User: The target is a DUF1579 domain-containing protein: MSDHTDAQLQALDRLVGTWRVTGGSEGTVTYRWLEGGHFLVQDVDLTQEGMRIKGMEVIGRERPFGADAPGADLRSWYYDSQGSTFAYVYELEGDTLTIWSGEKGSPAYYKGTFDAAGTSVTGAWVYPGGGGYDSAMTRVS

The starting minibinder is: MRVRVKADKKIFKEFLKELSRFVPEKEVKVTFISEDKKDKNIGTYILTSKDKKLKFAGYYTAQKFYGQEIQIKAI

Predicted structure:
């Protein structure tokens, strides 16, 4: 259960469950709330043209020791089987999910849109220089 | 499979090192195209390989150089 006083965080509840990913990457992602409702945890099991990526991502507000309030961004830390440690910022505005690589406004980002039923998200990763690939996910459960 | 990369020459060397974790160096042909008109330390390169992983390995590796250190596009 998400933190009920944090509407932006609570909106990520739409992601909870298991999704089949298609397009550039293929495989499965699963989202669940960590007990307490402060962090959404994503498990990633994807393959892209023979490059297998299994990872874990924790999404929420940072609460540094001694801080009076959580940080303003929905920030994440991502770790995977290839040894990478990435950071992102999540925004969900209406039906549009944006995942900025590193910081909000990054030229590298994912942008996707939920369908009306909330059972698919269709979008793309974008990279500086005009690169990128389409990425979609369809709810399994 | 071909990927265009534009980056600072030192950053490009680090990019190639990281990329080699996924696509062996001997399987990637690196062609220098040009220096940037405003900054001679920035080069444009074409990477060519038969390995179909080149595209996604390129994009994945580029994330490690977040910001504007690397421009990348499969072509």

Model: Every structure and binding effect here is computed rather than measured.

User: What happens with F56Y and Y59H?

Model: Binder F56 rests against target G24, Q48, E49 and Y133. Binder Y59 lies against target Y127 and G131 through Y133, hydrogen-bonding to the G132 backbone. Predicted affinity falls sharply. No reliable pose emerges, so contacts cannot explain the loss.

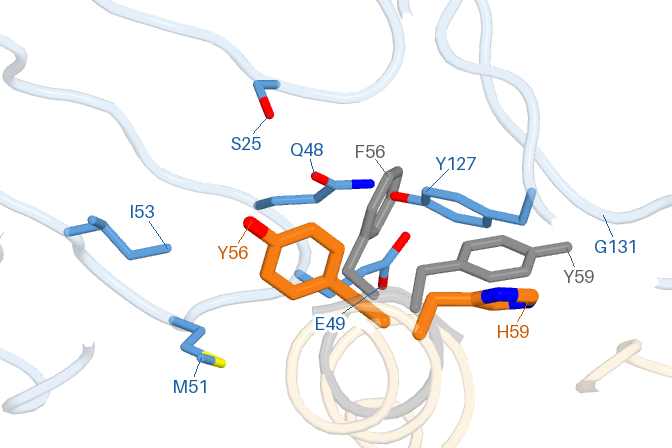
F56Y and Y59H near target Q48, E49 and Y127, with old side chains gray, new ones orange and target residues blue. Each close-up shows one of several predicted models, with close polar atoms joined by dashes; the text follows the consensus of the predictions, so the two can differ.

User: What about K52H with Y59R?

Model: K52 only grazes target E49, while Y59 bonds to target G132. This variant scores far below the parent sequence, still the starting design. Its placement is too uncertain to interpret.

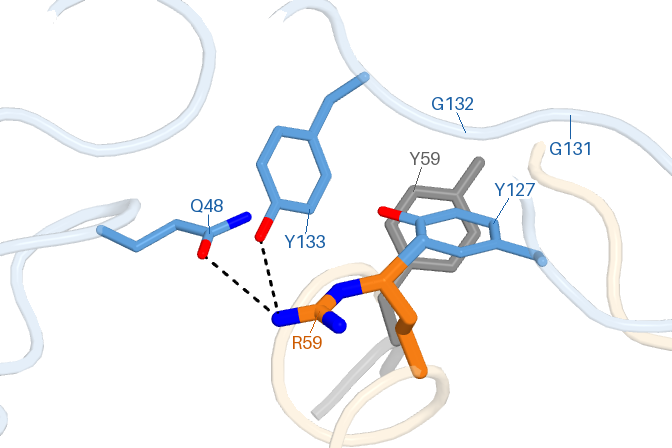
Y59R near target Y127, G132 and Y133.

User: And F56A with K73T?

Model: F56 reaches target G24 and Y133, and K73, on a binder strand, meets target G130 and G131. The variant is a poorer predicted binder. A56 keeps target Q48 and E49 but loses G24 and Y133. That lost packing probably outweighs new bonds from T73 to the target's G129 backbone and from binder K55 to target E49.

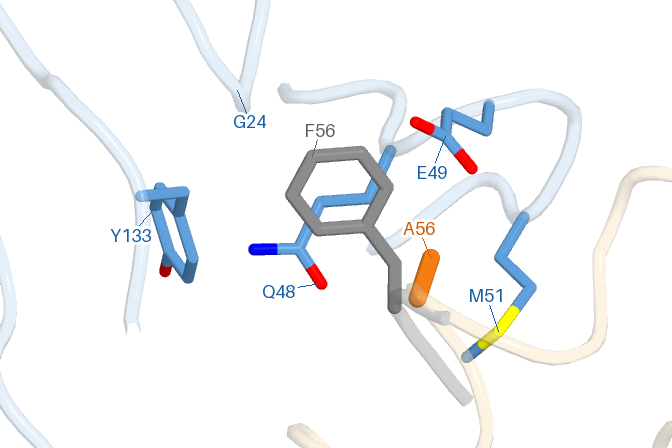
F56A among target G24, Q48, E49 and Y133.

User: How do A57L and Y59F fare?

Model: Both sit on the second helix, where A57 brushes target M51 and Y59 bonds to target G132. The calculation strongly disfavors them. L57 presses against M51, but F59 retains only target Y127. The missing hydroxyl or leucine's bulk may unseat the helix.

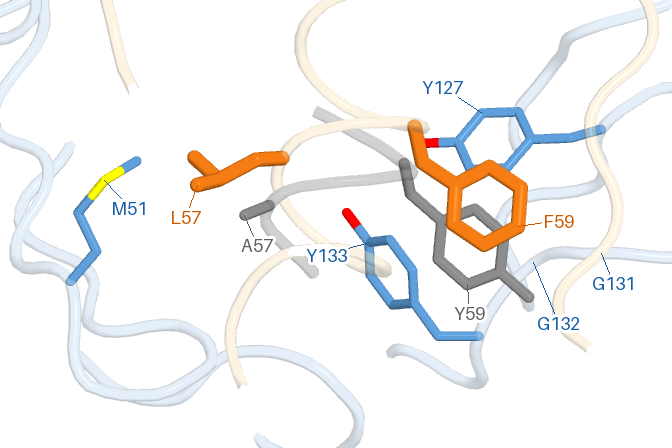
A57L and Y59F beside target M51, Y127 and G132.

User: What do Y59A and Y66Q do?

Model: Y59 covers target G131 through Y133, while Y66 touches target S101, G102 and S106 and bonds to the E103 backbone. Predicted affinity falls. A59 keeps only target Y127, and Q66's hydrogen bonds to target S101 and the A87 backbone apparently cannot compensate.

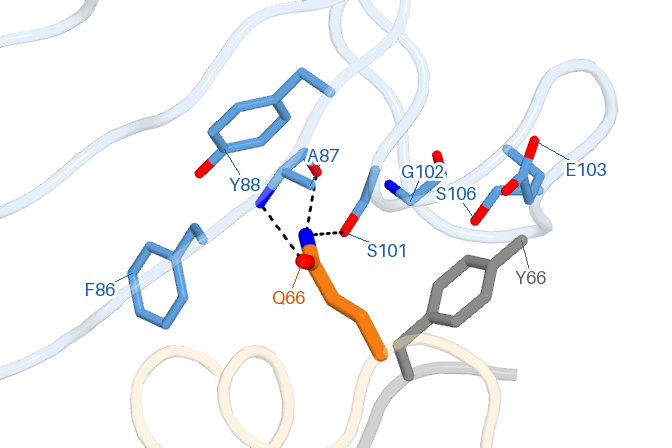
Y66Q near target A87, S101 and G102.

User: What about Y60R with Y66W?

Model: Y60 touches target M51, I53, Q82 and F86 and hydrogen-bonds to D80 and S84, while Y66 bonds to target E103. This variant is expected to be a stronger binder and becomes the parent sequence. R60 keeps the S84 bond and forms a salt bridge with D80, and W66 lies across target S101 through E103. Charge pairing, the broader ring or both could contribute.

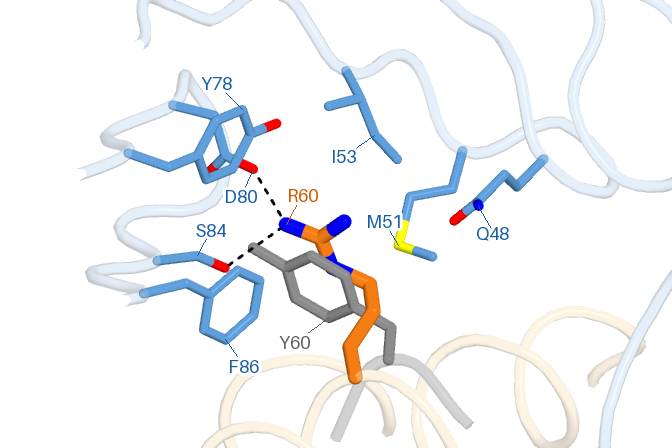
Y60R beside target D80, S84 and F86.

User: And K52I with Y59F?

Model: K52 skims target E49, and Y59 bonds to target G132. The pair scores far below the new parent sequence, with no dependable pose to show why.

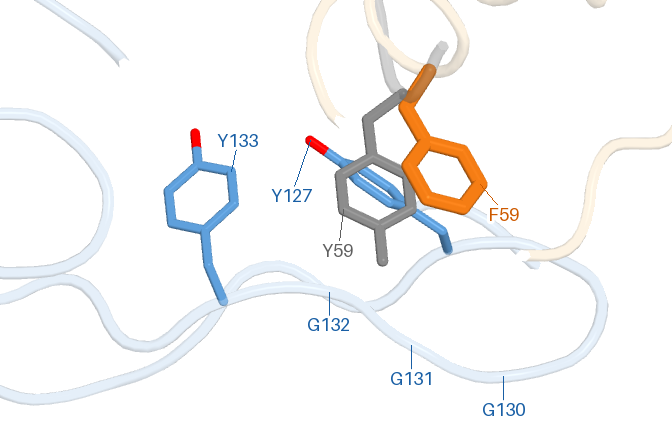
Y59F near target Y127 and G130 through Y133.

User: Suppose Y59F comes with F22Y?

Model: F22, on the first helix, contacts target M51 and Q82, while Y59 holds target G132. Predicted affinity falls steeply. Y22 gains a hydrogen bond to target S84, but F59 keeps only target Y127, and binder I72 loses its backbone bond to target G131. The Y59 hydroxyl may help align this region.

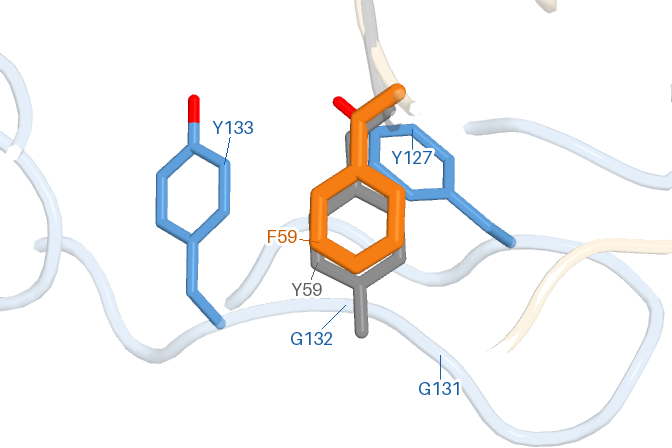
Y59F beside target Y127, G131 and G132.

User: How about R21K with Y59F?

Model: R21 and Y59 hydrogen-bond to the target backbone at Q82 and G132, respectively. The variant is a much poorer predicted binder. Without a trustworthy pose, the cause stays open.

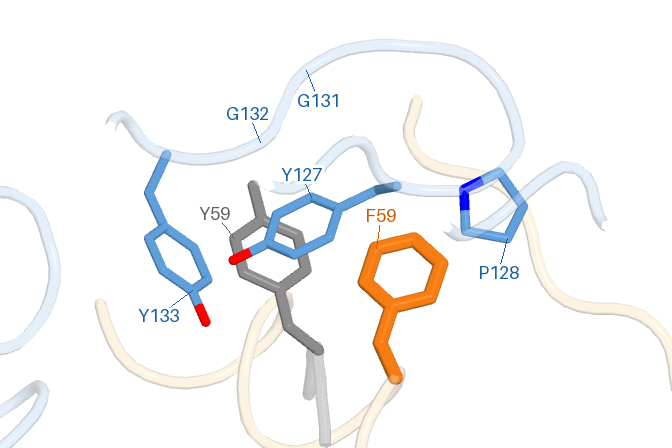
Y59F near target Y127, P128 and G132.

User: What comes of K64Y and G67S?

Model: K64 hardly reaches target F86, and G67 has no lasting target contact. Predicted affinity rises, and both edits join the parent sequence. Y64 settles against F86 and bonds to the target's T85 backbone, while binder E69 gains target P107. The ring plausibly fills unused surface, though S67, still without a steady contact, could help indirectly.

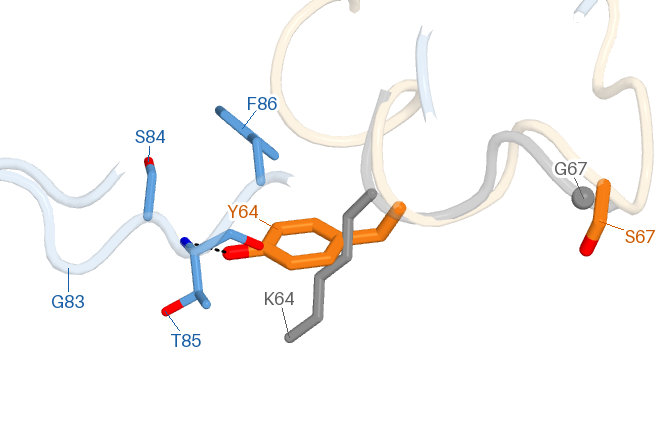
K64Y and G67S with target T85 and F86.

User: And I72H with K73M?

Model: I72 touches target Y127 and pairs backbone to backbone with P128 and G131, while K73 lies along target G130 and G131. The variant scores below the parent sequence. The binder shifts, H72 has no stable contact, and M73 just brushes target P128. Isoleucine's preference for strands may have supported the pairing.

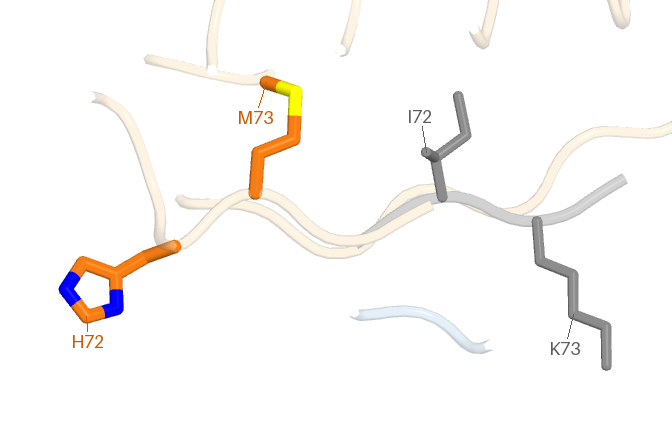
I72H and K73M, with the old binder overlaid on the new pose.

User: What about K53E and Y64I?

Model: K53 contacts target M51, and Y64 engages target T85 and F86. The calculation disfavors this pair. E53 and I64 keep the packing, but the T85 hydrogen bond disappears. That loss may matter, as may the reversed charge at binder position 53.

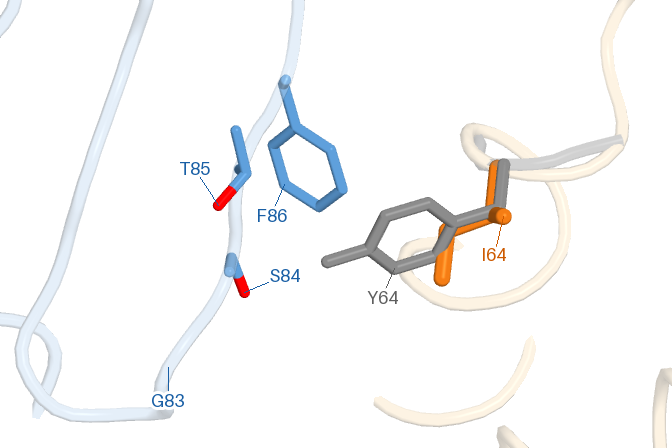
Y64I beside target T85 and F86.

User: How do Y59F and R60M compare?

Model: Y59 bonds to target G132, and R60 to target D80 and S84. The variant is expected to be a far weaker binder. F59 keeps its packing, and its backbone bonds to target Y127, but the G132 bond is gone. M60 touches only target I53. Losing polar anchors at both positions is the likely cost.

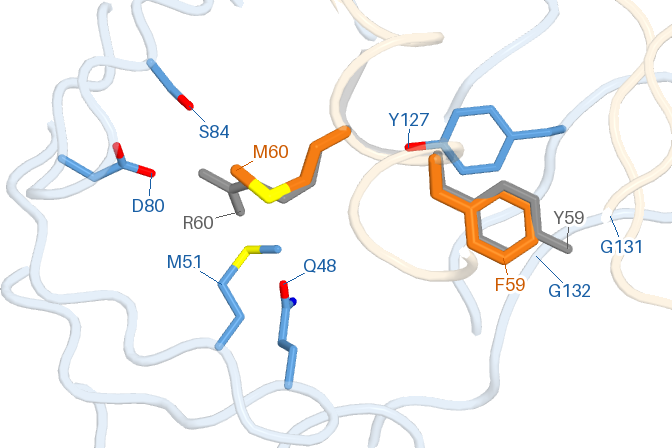
Y59F and R60M near target D80, S84 and G132.

User: And F22L with Y59I?

Model: F22 meets target Q82, and Y59 spans target Y127 and G131 through Y133. Predicted affinity falls a long way. L22 scarcely reaches Q82, I59 keeps only Y127, and binder F56 loses target G24 and Y133. The smaller side chains seem to seat the binder less well.

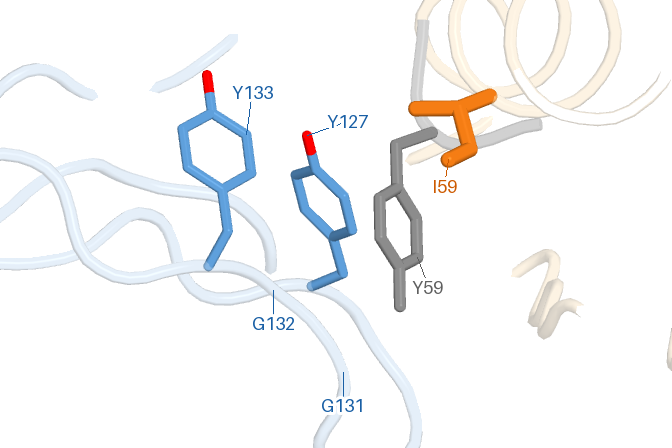
Y59I near target Y127, G132 and Y133.

User: What happens with W66Y and K73E?

Model: W66 covers target S101 through E103, and K73 meets target G130 and G131. This is a poorer predicted binder. E73 keeps both contacts, but Y66 loses E103, and binder E69 loses target P107. Either the smaller ring or the charge reversal could be responsible.

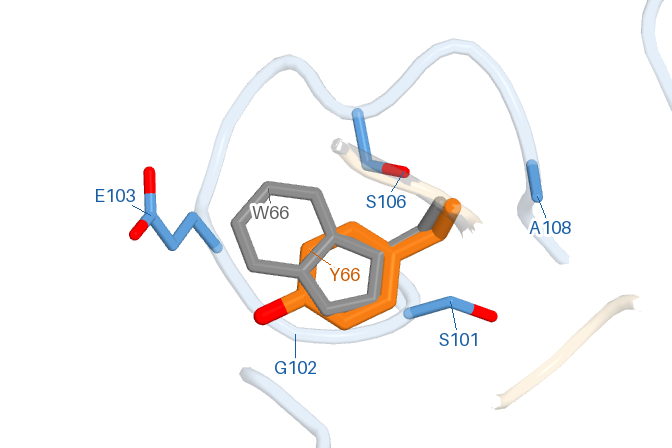
W66Y beside target S101, G102 and E103.

User: What about R21Y with I70W?

Model: R21 bonds to the target's Q82 backbone, and I70, in a loop, grazes target P128. The variant scores below the parent sequence. W70 nestles against target Y127 and P128, but Y21 makes no consistent contact. The added packing may not repay the lost Q82 bond and another from binder Q63 to target S101.

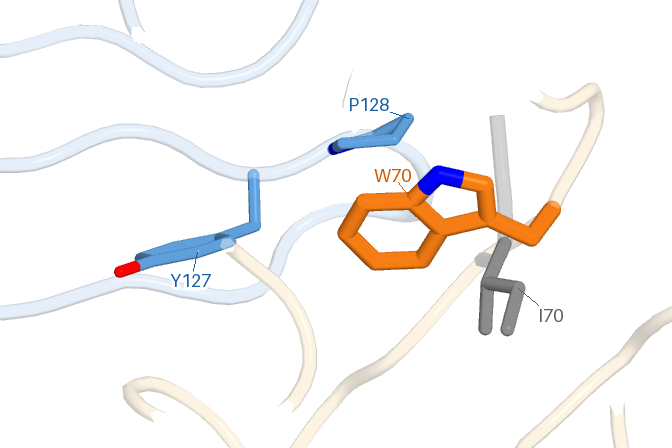
I70W near target Y127 and P128.

User: Which design comes out best?

Model: The one carrying Y60R, K64Y, Y66W and G67S has a confidently modelled interface and is expected to bind far more strongly than the start: MRVRVKADKKIFKEFLKELSRFVPEKEVKVTFISEDKKDKNIGTYILTSKDKKLKFAGYRTAQYFWSQEIQIKAI

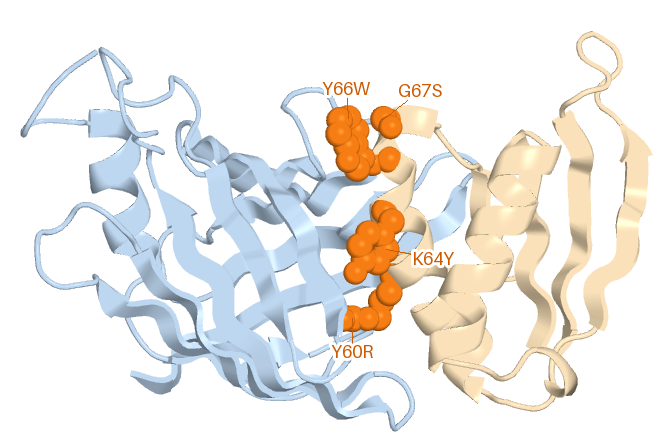
The whole complex, with the target pale blue, the binder pale orange and the changed side chains as orange spheres.

User: What does this target want from a binder?

Model: The predictions favor a helix combining aromatic packing with polar anchors. Binder position 59 suits tyrosine, whose ring lies on the target's glycine-rich stretch and whose hydroxyl can reach the G132 backbone. Every variant replacing it scores lower, even with phenylalanine, although each carries a second edit.

Along that helix, the calculation favors phenylalanine at 56 against target Y133, arginine at 60 opposite target D80, tyrosine at 64 by target T85 and F86, and tryptophan at 66 over target S101 through E103. These preferences come from paired edits, so individual credit is uncertain. Binder Q63 and R21 add hydrogen bonds, and the strand carrying I72 and K73 pairs with the target backbone.

The predictions argue against shrinking those rings, trading polar anchors for purely hydrophobic side chains, or disturbing the strand pairing.